Substitutions in a minibinder against a PilZ domain-containing protein

The target was a PilZ domain-containing protein, or possibly one domain of it.

Target sequence: MLEQEFFTVYHKLIANIELMSCKFLLPSITQFESEIPTPFSVINQFSQLDKFNHQARLELQNKNLNHTLELLENQNSKLNLLLTFILSQQDQEQYRHSTLSFGASQFSYVSEDKLKVNTIVRVKLFLEHPPSAIYSYGEIINCKKMEQNWIVTVKYRLLQDCDQDLLIKAALYQQKKLLRQRSSNQEQ

Starting binder sequence: SEERVDLRILKHMAEAVEEYMEESPDDDDARKLYRKIKELIKKIESGDGSKAREELKEAYKMLMKLLR

This is the structural model for those sequences.
């Protein structure tokens, strides 16, 4: 499925990937929402508030209140540091992996072991800009050998709409960042 | 469904083009892309999305060229 390449970016994110047993049944949507750890729920609320910041920033700039804007941005940076710390407590070393790529519908990572397709996984993805995290259940849809390792592709099966928005924004941010870095290097 | 995901992607792409146009208001390619995205969203929402995924991929390529 070349579809796993659509709207994806090659970028390393910290991921926790817990393999569930072959007898594991996906929870209902209601059960899934109730089991989301509190830090992930809090970060989703922060993301909802952030969507209104663009207009407010323009208004402050138009009124030449640049020091006020700077102060608010500094306070936001302090909050993001605290969120990063709180989210780091959710990062379980025994399940830790790094993504090879991620997007709105799936991500990939490198595994030392061959994994069975259709295996359900509990997933935490830790996003960077702004600091945030995604809690999801996914399904392994592909496991392809590469040298001594395996490239595993996971499709999200249970994912909140707000988390999908975060993934889309994060993918666009990384694409924009890569393009600007390439343009800057070529000019120099 | 994949249509729901495609609509979410298109809406975020439209927002990205809007932010670009605020910084570059005279860029005609950005305005054309924005119009194309809005028309595609309307096509999917009206149920006339038979080639929506292909048009989405095309619009995404245009966005990546714009942000270069």
């Amino acid at each position: 499925m070349l579809e796993q390449e659509f709207f994806t970016v090659y970028h390393k994110l910290i991921a926790n990937i817990e393999l569930m047993s072959c007898k594991f049944l996906l929870p209902s949507i209601t059960q899934f929402e109730s089991e989301i750890p509190t830090p992930f729920s809090v970060i989703n609320q922060f993301s909802q508030l952030d969507k209104f910041n663009h207009q407010a920033r323009l208004e402050l700039q138009n009124k030449n209140l640049n020091h006020t804007l700077e102060l608010l941005e500094n306070q936001n940076s302090k909050l993001n540091l605290l969120l990063t710390f709180i989210l780091s407590q959710q990062d379980q070393e025994q399940y830790r992996h790094s993504t090879l790529s991620f997007g709105a519908s799936q991500f990939s990572y490198v595994s030392e072991d061959k994994l069975k397709v259709n295996t359900i996984v509990r997933v935490k993805l830790f996003l960077e800009h702004p600091p945030s995290a995604i809690y999801s259940y996914g399904e392994i849809i592909n496991c392809k050998k590469m040298e001594q390792n395996w490239i595993v592709t996971v499709k999200y099966r249970l994912l909140q709409d707000c988390d999908q928005d975060l993934l889309i924004k994060a993918a666009l941010y990384q694409q924009k960042k890569l393009l600007r870095q390439r343009s800057s290097n070529q000019e120099q | 469904s994949e249509e729901r995901v495609d609509l979410r992607i298109l809406k975020h792409m439209a927002e990205a083009v809007e932010e670009y146009m605020e910084e570059s208001p005279d860029d005609d390619d950005a305005r054309k892309l924005y119009r194309k995205i809005k028309e595609l969203i309307k096509k999917i929402e009206s149920g006339d999305g038979s080639k929506a995924r292909e048009e989405l991929k095309e619009a995404y390529k245009m966005l990546m060229k714009l942000l270069r």

All structures and effects on binding described here were computed with a predictive model, and none was measured.

The first mutant combined R4E, R8A and E22L in helix 1 of the binder, and its predicted binding was much weaker than that of the starting design. R4 had formed a salt bridge with target D161, while R8 had paired with target D161 and D165, hydrogen-bonded to the D161 backbone and rested against Q164. E4 found no lasting partner, and A8 only grazed target D165 and I168. L22 gave up a hydrogen bond to target H54 for faint contact with Q55 and L58. Removing two positive charges from an acidic patch was a plausible cause, although the substitutions were not tested separately. The starting design remained the parent, the design from which the next mutant was made.

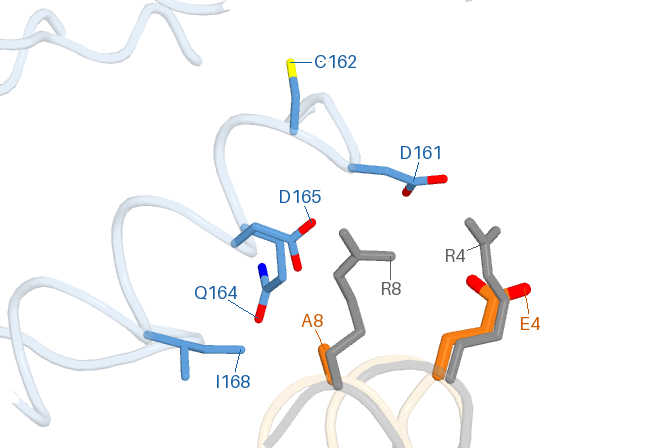
R8A and R4E near target D161, Q164, D165 and I168, with old side chains in gray, new ones in orange and target residues in blue. Here and below, any dashes link polar atoms that lie close in one sampled model; the description keeps to bonds found in a majority of the models.

L56Y, in helix 3, was predicted to impair binding severely. The leucine had sat against target F6, whereas the tyrosine barely reached F6 and F7. The binder shifted, bringing its M13 against target F7 and giving its R8 a hydrogen bond to Q164, but these gains did not compensate. The longer side chain with its polar hydroxyl may have fitted poorly beside the target's phenylalanines. The parent was kept.

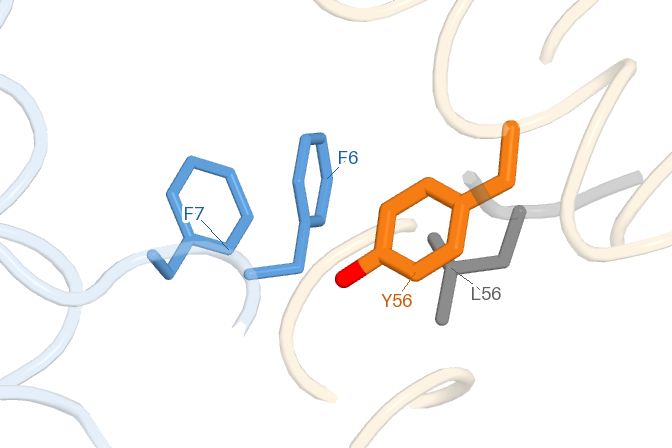
L56Y beside target F6 and F7.

With I9A, in helix 1, the modelled interface deteriorated sharply. I9 had nestled among target F7, A104 and I168, and without it the binder could no longer be placed reliably on the target. Alanine presumably left this hydrophobic site underfilled. Because it was the only substitution, the result singled out I9 as an important anchor, and the isoleucine stayed.

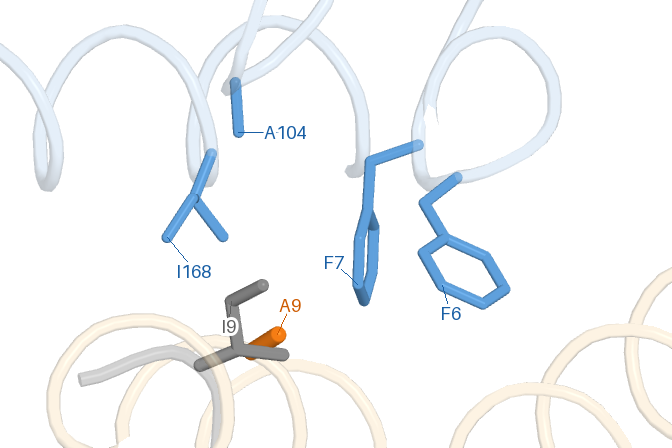
I9A among target F6, F7, A104 and I168.

A mutant carrying R4Q in helix 1 with R53K and Y60R in helix 3 had greatly reduced predicted binding. The neutral Q4 lost the salt bridge to target D161, and K53 only brushed target F6, as R53 had. Y60 had lain against both F6 and F7 of the target. R60 kept F7 and hydrogen-bonded to Q175, but lost F6, and the binder moved. Either the missing charge pair or the missing aromatic ring could have been responsible, and the mutant was discarded.

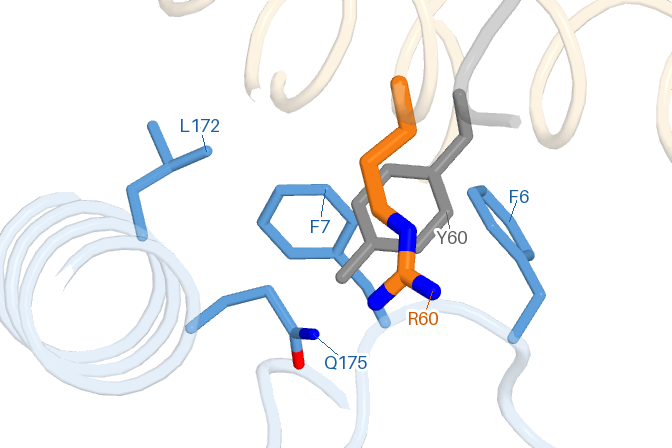
Y60R near target F6, F7, L172 and Q175.

V5T, in helix 1, was predicted to improve binding. The valine had rested against target Q164, and the threonine preserved that contact while adding a hydrogen bond to the same residue. The two side chains have nearly the same branched shape, so the gain probably came from offering the glutamine a hydroxyl without adding bulk. This mutant became the parent.

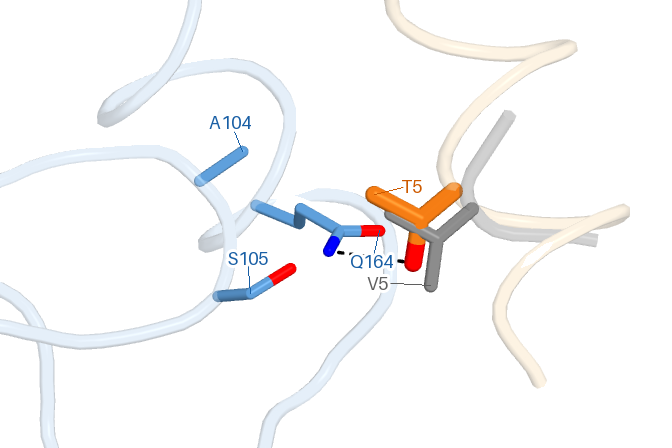
V5T near target A104, S105 and Q164.

Predicted binding was weaker when E22V, Y60F and R68P were introduced together. V22 lost the hydrogen bond to target H54 and made no consistent contact in its place. F60 still met target F7, L172 and Q175 but, unlike the tyrosine, no longer lay against F6. At the binder's C-terminus, P68 exchanged the arginine's hydrogen bond to target S183 for backbone hydrogen bonds to K176 and R180. The losses at H54 and F6 were both reasonable explanations, but could not be told apart. None of the three was retained.

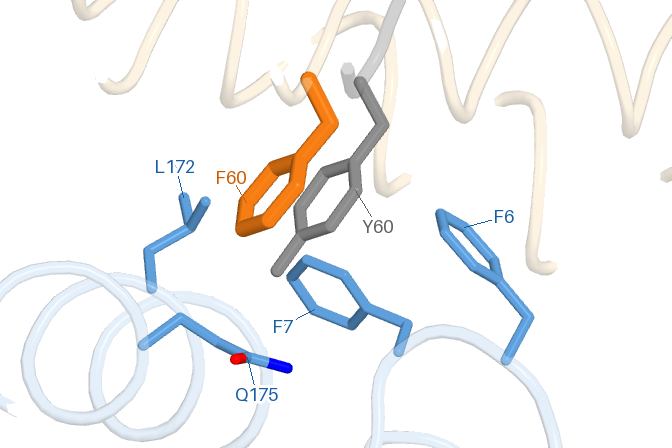
Y60F near target F6, F7, L172 and Q175.

E15A left predicted binding essentially unchanged. Neither side chain at this helix 1 position engaged the target consistently, which suggested that the glutamate's charge contributed little to the interface. The parent kept E15.

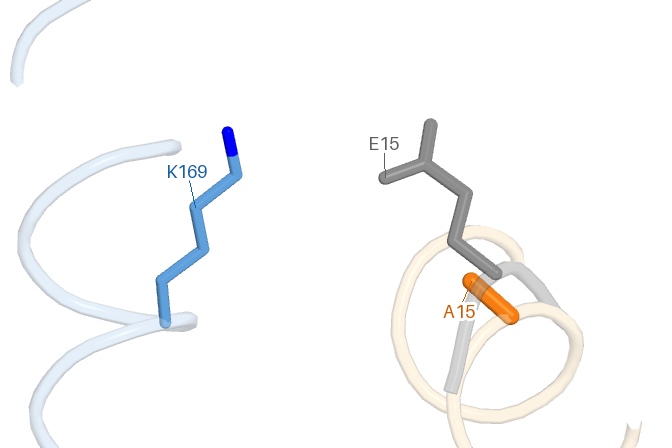
E15A with target K169.

The helix 3 combination L56F, L63N and L67P also made no clear difference to predicted binding. F56 maintained the contact with target F6, and N63 was as marginal as the leucine had been, skimming target L172 and K176. P67 lost the contact with K176. Elsewhere, binder M13 came against target L172, and binder R8 no longer leaned on Q164. The contrast with L56Y suggested that the hydroxyl, more than the ring, had been the difficulty at position 56, although the parent and accompanying substitutions differed. The parent was retained.

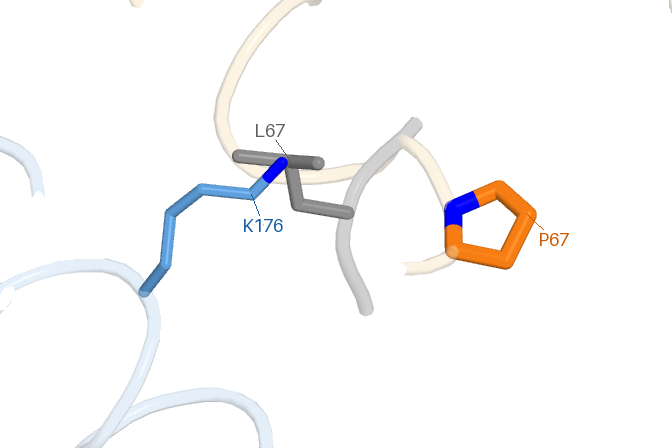
L67P beside target K176.

With R68L alone, the modelled interface was about as good as the parent's. The terminal residue traded its hydrogen bond to target S183 for nonpolar contact with L179 and the side chain of R180. The two interactions may have been of similar value, or this end of the chain may have mattered little. The substitution was not carried forward.

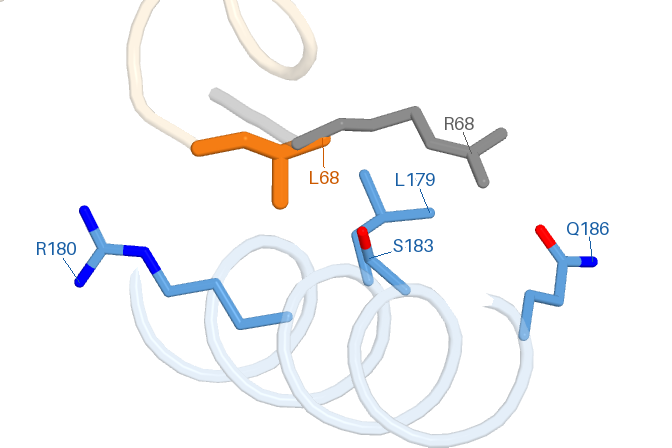
R68L near target L179, R180, S183 and Q186.

Combining R8N and I9M with R68L weakened predicted binding greatly. The short, neutral N8 hydrogen-bonded to target Q164 but lost the salt bridges to D161 and D165. M9 still reached target F7 and I168 but not A104, and L68 lay against L179 in place of the hydrogen bond to S183. Since R68L had been neutral in the same parent, the damage most likely arose at position 8, position 9 or both. The mutant was set aside.

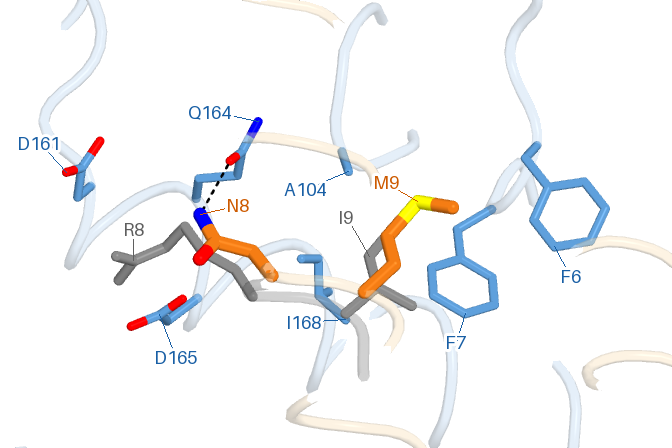
R8N and I9M near target F6, F7, A104, D161, Q164, D165 and I168.

The modelled interface improved with E19Y and E22D in helix 1 and M64L in helix 3. E19 had no persistent contact in the parent, whereas Y19 settled against target H54. The shorter D22 kept the hydrogen bond to H54 and also met target L58. L64 contacted target Q175 and L179, just as the methionine had. Closer contact around H54 was a plausible source of the gain, but no single substitution could be credited. All three passed into the new parent.

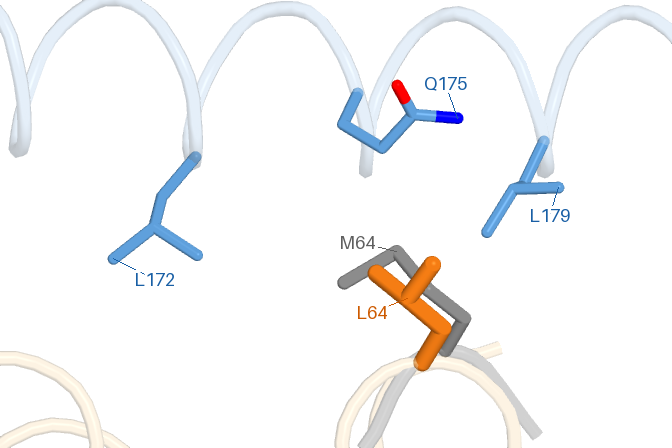
M64L near target L172, Q175 and L179.

H12Y, D22Q and Y60T together were predicted to impair binding severely. In the parent, H12 had hydrogen-bonded to target D165 and fitted against I168 and K169, D22 had engaged H54 and L58, and Y60 had covered F6 and F7. The mutant had no reliable bound position, so its contacts could not be interpreted. Tyrosine may have been too large at position 12, or threonine too small at position 60, but three separate parts of the interface had been disturbed at once. The parent stood.

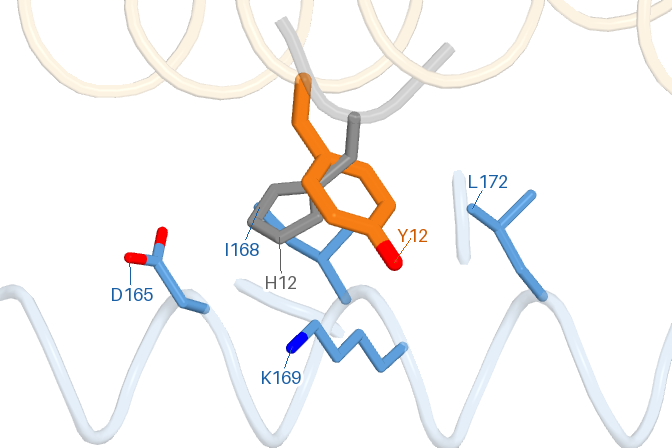
H12Y near target D165, I168, K169 and L172.

Predicted binding was stronger with A16E, in helix 1. The alanine had made no stable contact, while the glutamate reached target K176 and formed a salt bridge. Binder L67 also came against K176, and binder R68 lay near target R182, a potentially repulsive pairing. The new charge pair probably accounted for the net gain, and this mutant became the parent.

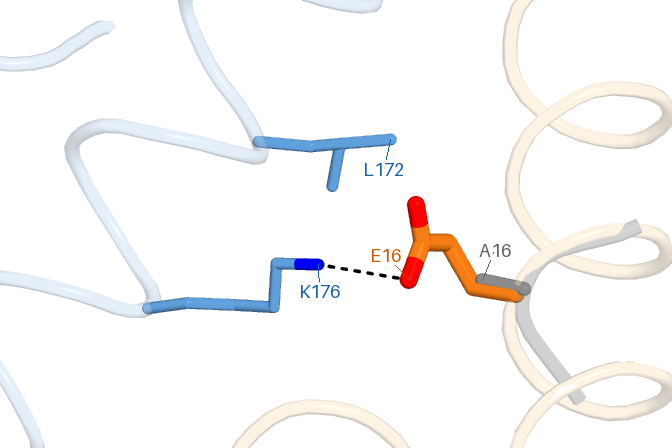
A16E near target L172 and K176.

T5K reduced predicted binding. The lysine formed a salt bridge with target E5 and contacted target A104 and Q164, but it lost the threonine's hydrogen bond to Q164. Binder I9 also lost its contact with A104. The long side chain may have intruded on the neighboring hydrophobic site, at a cost that the added salt bridge did not repay. T5 was kept.

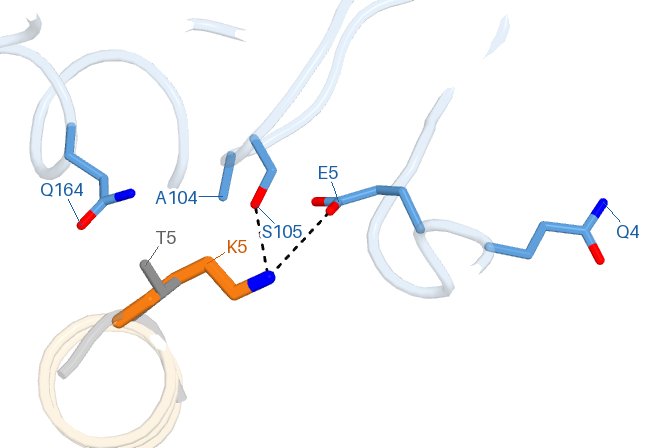
T5K near target Q4, E5, A104, S105 and Q164.

For the mutant with R8F, E16G and K57L, predicted binding fell steeply. R8 had bridged target D161 and D165 and contacted Q164 and I168, E16 had paired with K176, and K57, in helix 3, had lain against F6. No dependable bound arrangement emerged for the mutant. Phenylalanine and glycine cannot form the lost salt bridges, and glycine may also have loosened helix 1, although the individual effects were unresolved. The parent was unchanged.

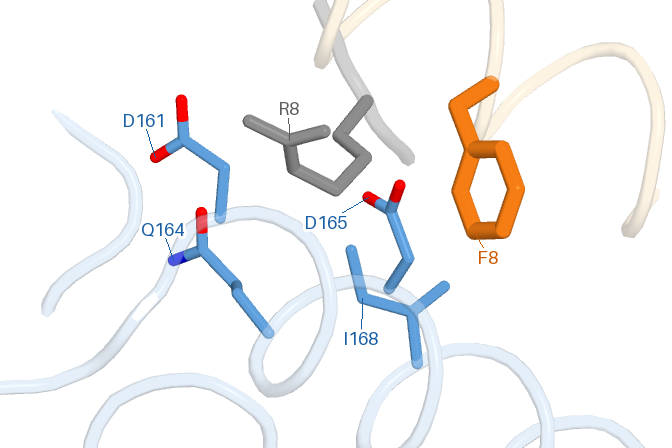
R8F near target D161, Q164, D165 and I168.

Y19W, D28R and R68Q together had no appreciable effect on predicted binding. W19 rested against target H54 as the tyrosine had, and position 28, in helix 2, made no regular contact with either side chain. Q68 removed the positive charge near target R182 and lightly touched S183, without evident benefit. These substitutions were not adopted.

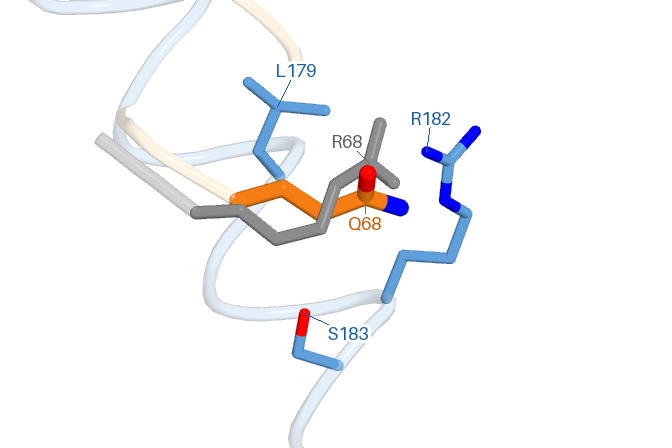
R68Q near target L179, R182 and S183.

The best design overall carried V5T, A16E, E19Y, E22D and M64L. Its predicted binding was much stronger than that of the starting design, and its interface was modelled with confidence.

Final binder sequence: SEERTDLRILKHMAEEVEYYMDESPDDDDARKLYRKIKELIKKIESGDGSKAREELKEAYKMLLKLLR

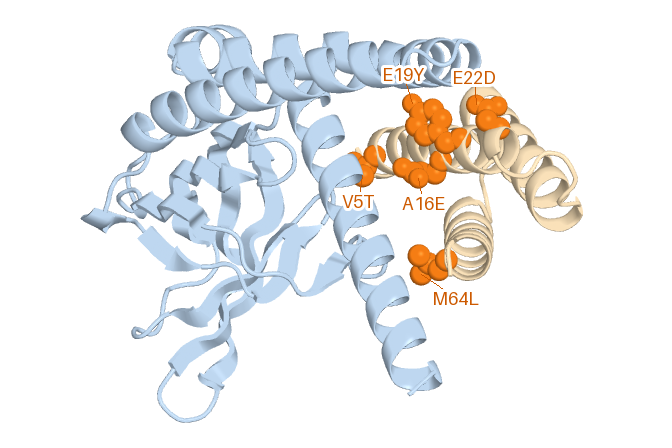
The final complex, with the target in pale blue, the binder in pale orange and the side chains that differ from the starting design as orange spheres.

Overall, the predictions favored a binder that used helices 1 and 3 to combine hydrophobic contact with matched charges. The target's F6, F7, A104 and I168 were best met by isoleucine at binder position 9, leucine or possibly phenylalanine at 56, and tyrosine at 60, with R53 and K57 alongside F6. The acidic D161 and D165 were served by arginines at binder positions 4 and 8 and histidine at 12, while target Q164 favored a compact hydroxyl-bearing residue at 5 and target K176 a glutamate at 16. The best model also placed an aromatic ring at 19 and aspartate at 22 against target H54, and leucines at 64 and 67 against the helix bearing Q175, K176 and L179. Binder positions 15, 28 and 68 appeared tolerant. The clearest substitutions to avoid were alanine at 9, tyrosine at 56 and lysine at 5. Every mutant that replaced R4, R8, H12 or Y60 also had weaker predicted binding, although those residues were changed only in combination with others.